# Mutating a minibinder against ribosomal-protein-alanine N-acetyltransferase

The target is ribosomal-protein-alanine N-acetyltransferase from Maricaulaceae.

Target sequence: MSQSHPASASPVTVRRAGKCDLDTIDALEGGAFEADRFSRRSLRRLLASASASVFIAQRESQATGYALVLFREGARVARLYSIAVAAEARGTGVVTALLQAVRDAAARRGCTRLRLEVRASNARARRAYERAGFSRAGMRPHYYPDGEDAVIMERELDTGAEGQSS

Starting binder sequence: MSKEKEPITLDVEFDDGTVKRYDLEVSKEILKKLLEEGDLDYGFVELLKNNYGVKNEEEAIAVAVKLIDKLEKLNQ

Modelled complex:
């Protein structure tokens, strides 16, 4: 097995999803969420929306995750509505890559903050968001259908830092 | 001064085949914007989320999508 040492890991790439990605995103959503998943009809509309951006993370043409961010005309806050990573790709930089694409898209729209809600019990996700520069900004009681609270997390975006002085 | 609102009933079908009915009251200003733009933003989604029996973001987006689809059919 002279060439069996691991090849260098293929990089994670992120691209904007289009209508042709509906089946792929639907499958990723179904694999990541049992009860709180977006319907196929909703995903189809989101992929066509000018007020949404959907990103797919890939490794060697295999989808490893996706992220969904929504915008509102006139708002400086972008909202991350979904981020999902295939189980076999967790811990391999996919979340980081997806969040970078989301940040870049929000900044291009003139947003100054990125906001999300996460289950209060989901310590793993909250820790991952903290490593990505999010901090706790509040809480929504009984936010989820089963009555669980949400933690609101926000991150500032760098687009407003230019020209600031002490 | 409150805006005039339109009562709208939607039957929303979900992927598991269940159908839920929503009785909305939507301002004519919002309806005009949705009809003209045919687009979704989180302002309307968030408005739905706290009203009309809508409990979460997935449900709110499904209801908003149904309304937009209905308006597009009426505009044809």

All structures and binding effects here are computed predictions, not measurements.

## Step 1

Q: What is the effect of the binder mutations E57D/E58Y on binding?

A: Positive, and strongly so in the prediction. Both positions lie on the binder's helix 3. The shorter D57 keeps a hydrogen bond to target Y143 and adds a salt bridge with target R79. Y58 rests against target D36, R37 and F38 as the glutamate did, but brings no negative charge near D36. Either change could help. Both enter the parent sequence, the best design so far, on which the next step builds.

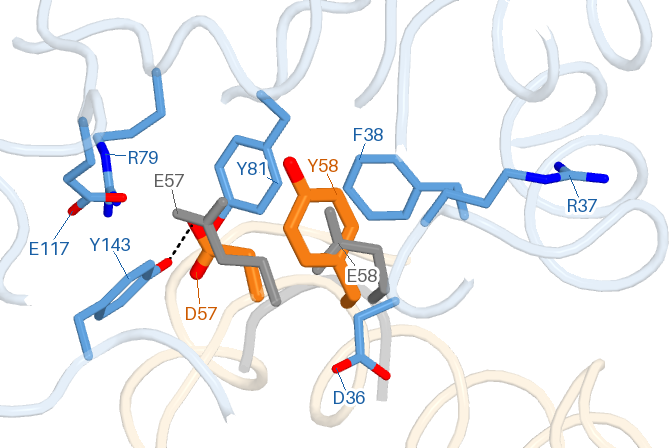
E57D/E58Y, with old side chains in gray, new ones in orange, and target residues including D36, F38, R79 and Y143 in blue. Here and below, any dashes link polar atoms that lie close in one sampled model; the description keeps to bonds found in a majority of the models.

## Step 2

Q: Could Y58E/D69N weaken the interaction with the target?

A: Yes, it is predicted to weaken it greatly. Glutamate at 58 sits near the like charges of target E29 and D36. Farther along helix 3, neutral N69 trades salt bridges with target R41 and R45 for a hydrogen bond to R45. Both mutations plausibly worsen the charge match, and neither is kept.

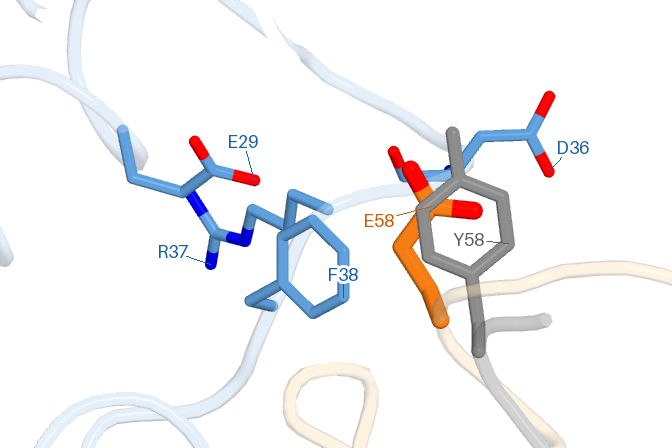
Y58E beside target E29, D36, R37 and F38.

## Step 3

Q: Does the Y42V/K66D variant outperform the parent sequence at binding?

A: No, it is predicted to underperform and is dropped. Binder Y42, on helix 2, lies against target L70, F71, R72, V77, R79 and Y81, and hydrogen-bonds to the backbone of F71 and V77. The small valine reaches only L70 and R72. On helix 3, D66 turns a repulsion with target R41 into a salt bridge, apparently too little to repay the lost ring.

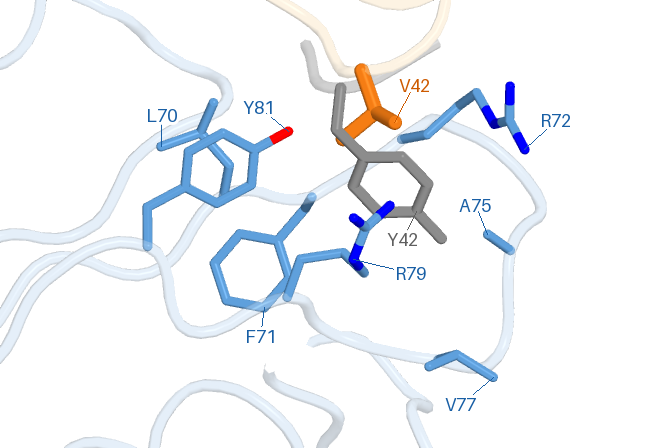
Y42V with target L70, F71, R72, V77, R79 and Y81.

## Step 4

Q: How does L40Y/D57E affect binding?

A: Negatively, by a large predicted margin. The longer E57 loses the salt bridge with target R79 and the backbone hydrogen bond to target Y143, yet stays near the acidic target E117. In the binder's loop before helix 2, Y40 merely moves a backbone hydrogen bond from target S49 to S51. Position 57 offers the clearer explanation, though the pair does not isolate it. The parent sequence stands.

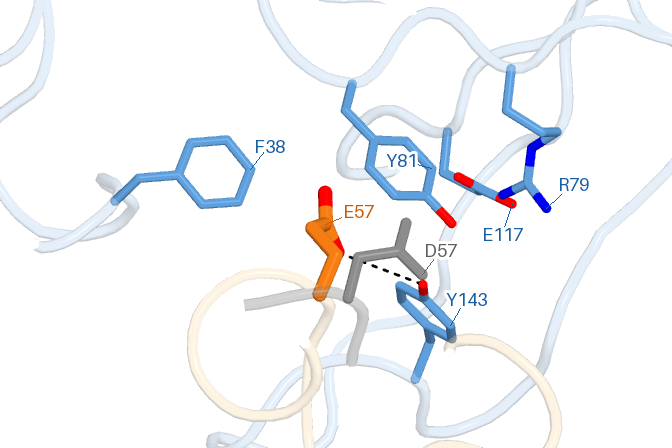
D57E among target F38, R79, Y81, E117 and Y143.

## Step 5

Q: Could G38N/D57K weaken the interaction?

A: Unlikely; it is predicted to strengthen it. K57 gives up the salt bridge with target R79 but pairs with target E117, previously a like-charged neighbor. It also lies along target F38 and Y81 and hydrogen-bonds to the Y81 backbone, so lysine's long stem and positive tip seem well suited here. In the loop, N38 adds a hydrogen bond to target R45, which glycine hardly reached. Both mutations join the parent sequence.

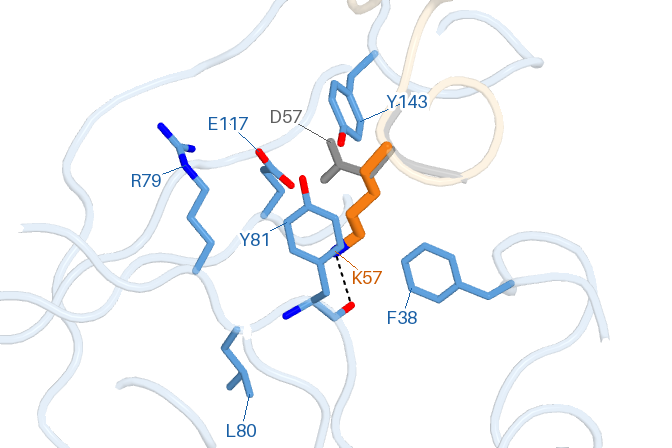
D57K among target F38, R79, Y81, E117 and Y143.

## Step 6

Q: Does K55A/N56R bind better than the parent sequence?

A: No, its modelled binding is worse. In the loop before helix 3, binder residue 55 only grazes target Y143 as either lysine or alanine. R56 leaves Y143 to form a salt bridge with target D36. That new pair may not offset the lost packing, although contacts also change elsewhere. Neither mutation is kept.

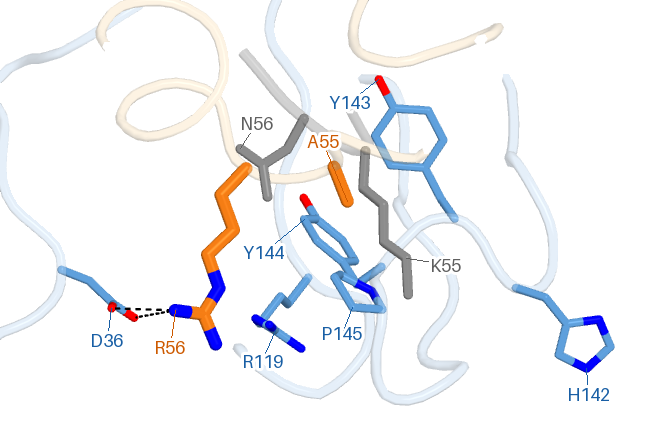
K55A/N56R near target D36, Y143, Y144 and P145.

## Step 7

Q: What is the effect of D15H/L40K on binding?

A: Strongly negative in the prediction, so the pair is discarded. In the parent's loops, D15 forms a salt bridge with target R37 and L40 leans on target L46. The mutations remove that acid and put a charge at a hydrophobic contact. Either might hurt, but the variant cannot be placed reliably on the target, so its contacts are unknown.

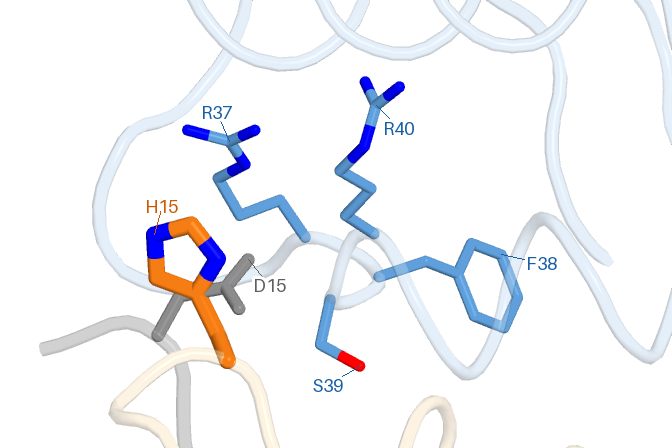
D15H with target R37, F38, S39 and R40.

## Step 8

Q: Might K49F/N56I loosen the binder's hold?

A: Yes, a large loss is expected. Binder K49, on helix 2, pairs with target E117 despite the nearby positive charges of target R79 and R140, while binder N56 touches target Y143. Phenylalanine cannot make that salt bridge, and branched isoleucine may fit the loop poorly. No dependable pose emerges to test either idea, and the parent sequence stays.

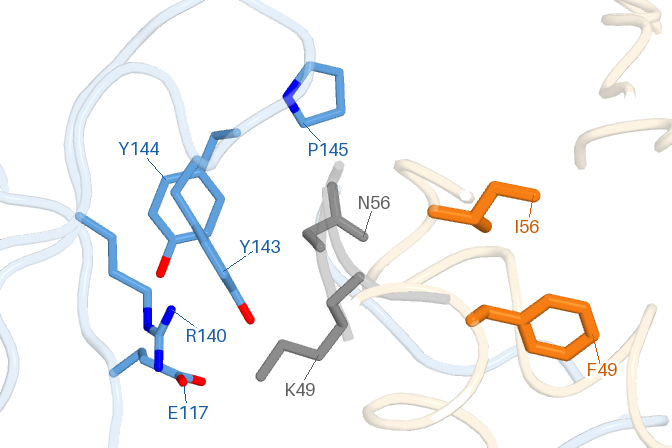
K49F/N56I laid onto the parent's pose, near target E117, R140 and Y143.

## Step 9

Q: Does the K57H/D69E variant outperform the parent sequence?

A: No, it falls far short in the prediction and is dropped. Histidine is shorter than lysine and mostly neutral, so it probably cannot replace the salt bridge with target E117. E69 keeps the charge that pairs with target R45 but lengthens its reach. With the variant's pose uncertain, the blame cannot be divided.

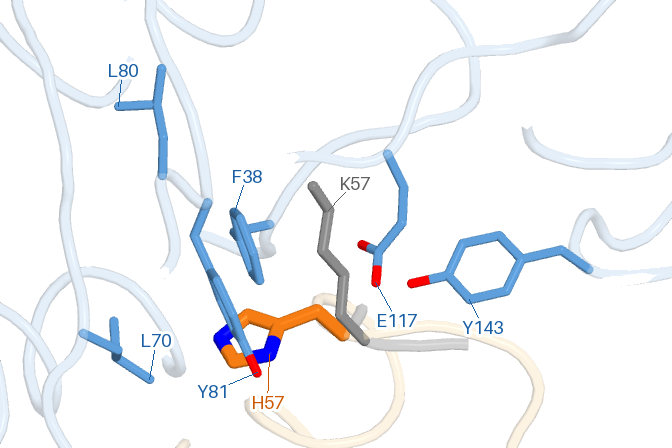
K57H laid onto the parent's pose, among target F38, Y81, E117 and Y143.

## Step 10

Q: What is the effect of K55F/V65L?

A: Negative, with a large predicted loss. Binder K55 scarcely meets target Y143, while V65, on helix 3, sits against target R41 and R45. Leucine might crowd those arginines, or phenylalanine might unsettle the loop, but there is no trustworthy pose to explain the result. Both are left behind.

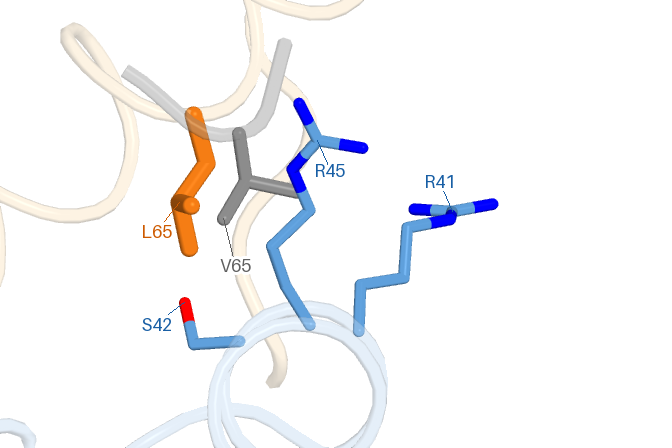
V65L facing target R41, S42 and R45.

## Step 11

Q: Could Y42A/D69E weaken the interaction?

A: Yes, the model expects it to be much weaker. Alanine loses the tyrosine's packing against target L70, R72, R79 and Y81, and the binder shifts, leaving A42 just brushing target R140. E69 hydrogen-bonds to target S49 in place of the salt bridge with R45. Together with step 3, this suggests that Y42 is an anchor, though neither step changes it alone. The parent sequence is unchanged.

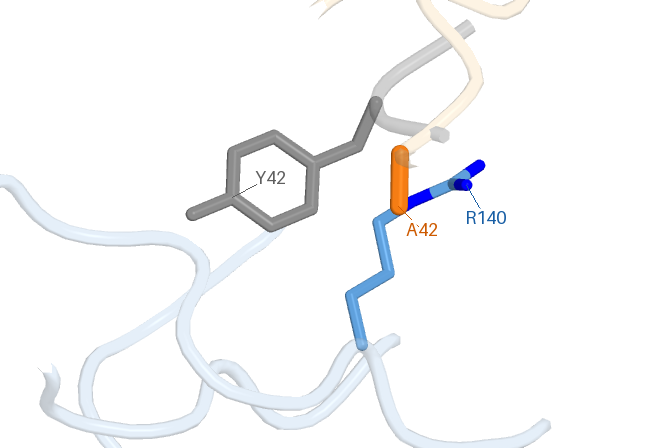
Y42A near target R140, with the old binder laid onto the new pose.

## Step 12

Q: Does N50Q/K57W beat the parent sequence at binding?

A: No, it is predicted to do far worse and is set aside. Binder N50, on helix 2, has only marginal contact with target R140, whereas K57 engages target F38, Y81, E117 and Y143. Tryptophan lacks the charge for E117 and may be too bulky, an inference made without a reliable pose.

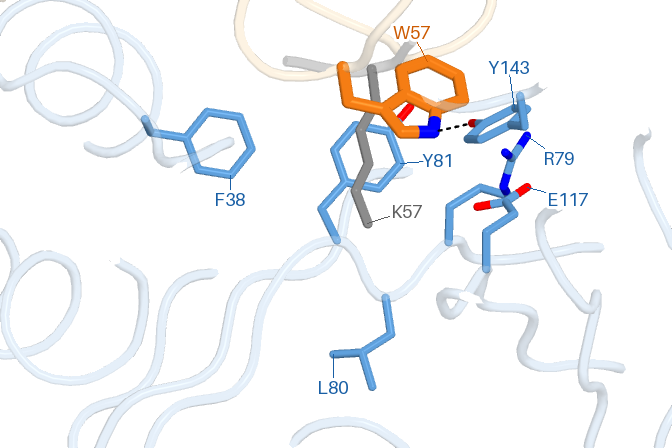
K57W among target F38, R79, Y81, E117 and Y143.

## Step 13

Q: How does D39Y/L40T affect binding?

A: Negatively, and the computed drop is large. In the binder loop, D39 hydrogen-bonds to target S49 and the backbone of A50, while Y39 only rests against target S51. T40 loses leucine's packing against target L46 and its backbone hydrogen bond to S51. The loop seems to lose both polar and hydrophobic support, and the pair is not kept.

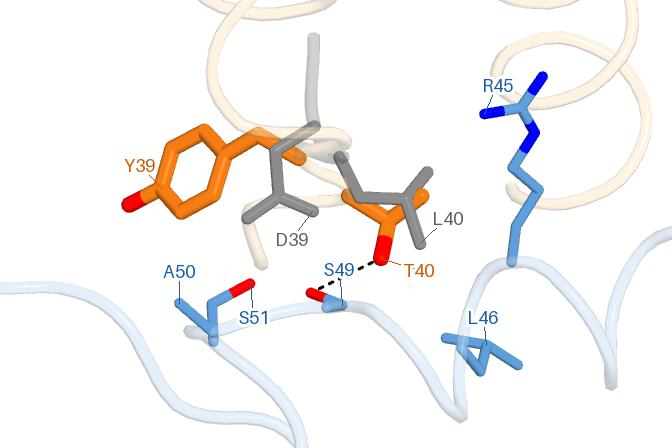
D39Y/L40T beside target R45, L46, S49, A50 and S51.

## Step 14

Q: Could N38K/N56D weaken binding to the target?

A: Yes, severely, according to the prediction. K38 loses the hydrogen bond to target R45 and brings a positive charge toward that arginine, which may be unfavorable. D56 still touches target Y143 and adds P145, so its contacts show no obvious penalty. The parent sequence stands.

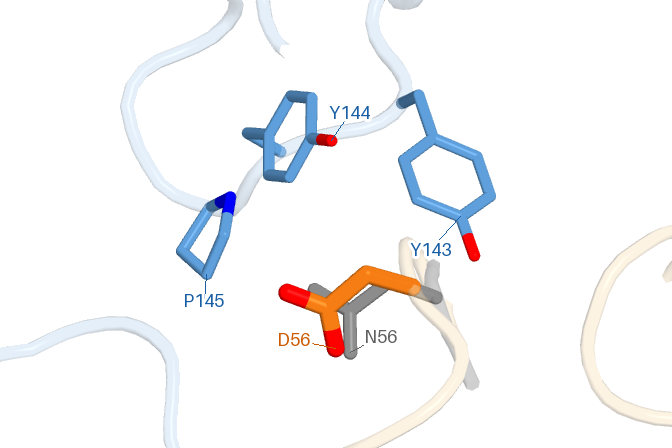
N56D next to target Y143, Y144 and P145.

## Step 15

Q: Does the D39L/A62H variant outperform the parent sequence?

A: No, it underperforms in the model and is dropped. Leucine's side chain cannot make the aspartate's hydrogen bonds to target S49 and A50, and H62, on helix 3, only skims target S39 and S42. Binder N38 gains hydrogen bonds nearby, apparently without making up the difference. As in step 13, a small polar residue seems preferable at 39.

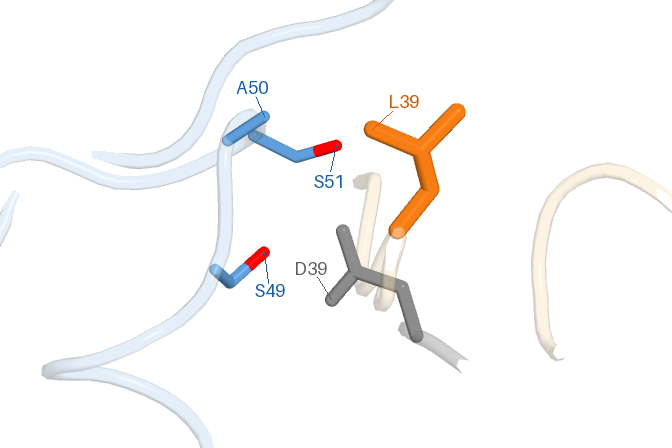
D39L beside target S49, A50 and S51.

## Step 16

Q: What is the effect of N56M/D69A?

A: Negative, by a wide computed margin. Alanine removes the acid that pairs with target R45, and methionine replaces a compact polar residue lying against target Y143. Either could matter, but the variant's placement is too uncertain to tell. Neither is carried forward.

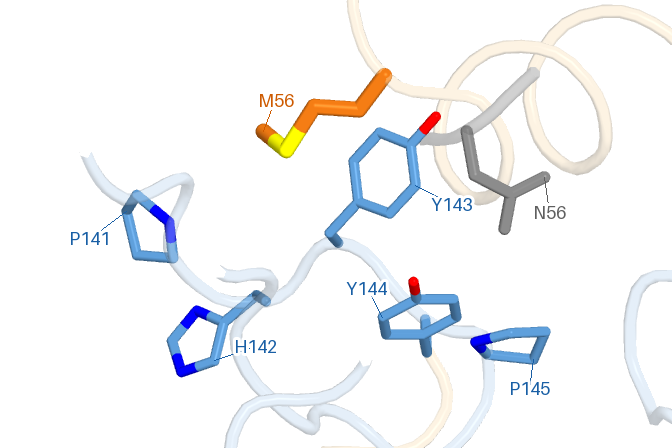
N56M near target H142, Y143, Y144 and P145.

## Step 17

Q: Could V65D/K66A weaken the interaction?

A: Unlikely; it is predicted to strengthen it greatly. Where valine offered only packing, D65 forms salt bridges with target R41 and R45 and still rests against R45. Binder residue 66 has no lasting target contact before or after, although removing its positive charge may help near these arginines. The salt bridges are the likelier cause, but the mutations are tested together, and both are kept.

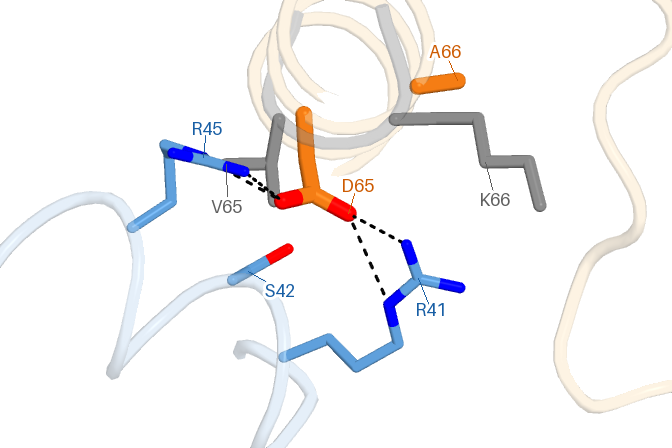
V65D/K66A facing target R41, S42 and R45.

## What the target wants

The best design comes from step 17. It carries G38N/E57K/E58Y/V65D/K66A relative to the start, and its predicted binding is far better.

Final binder sequence: MSKEKEPITLDVEFDDGTVKRYDLEVSKEILKKLLEENDLDYGFVELLKNNYGVKNKYEAIAVADALIDKLEKLNQ

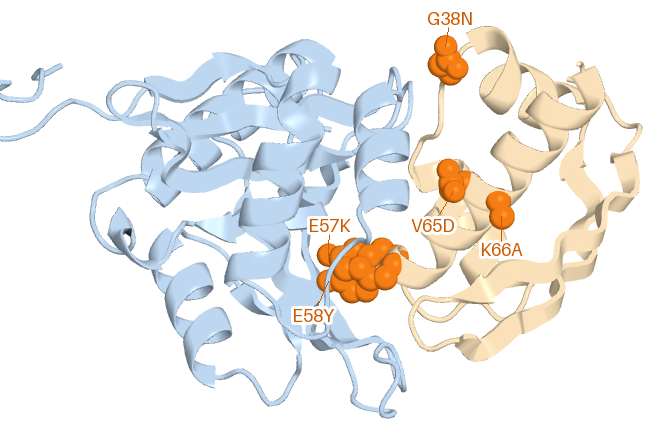
The final complex, with the target in pale blue, the binder in pale orange and side chains that differ from the start as orange spheres.

On the binder's helix 3, the predictions favor matching the local charge: lysine at 57 for target E117, an uncharged tyrosine at 58 beside target D36, and acids at 65 and 72 for the target's R41/R45 patch. Binder I61 supplies hydrophobic packing against target F38, L46 and Y81.

On helix 2, they favor tyrosine at 42, spread across target L70, F71, R72, V77 and R79, while binder E46 pairs with target R79 and R140. In the loops, they favor compact polar residues, with N38 and D39 near target A50 and S51 and N56 against target Y143, along with leucine at 40.

Because the mutations come in pairs, advice on single positions is inferred. The predictions argue against shrinking Y42, putting histidine or tryptophan at 57, restoring glutamate at 57 or 58, or replacing D39, L40 or N56 with the residues tried. Every variant that alters D69 also fares far worse, though that residue is not among the final design's contacts.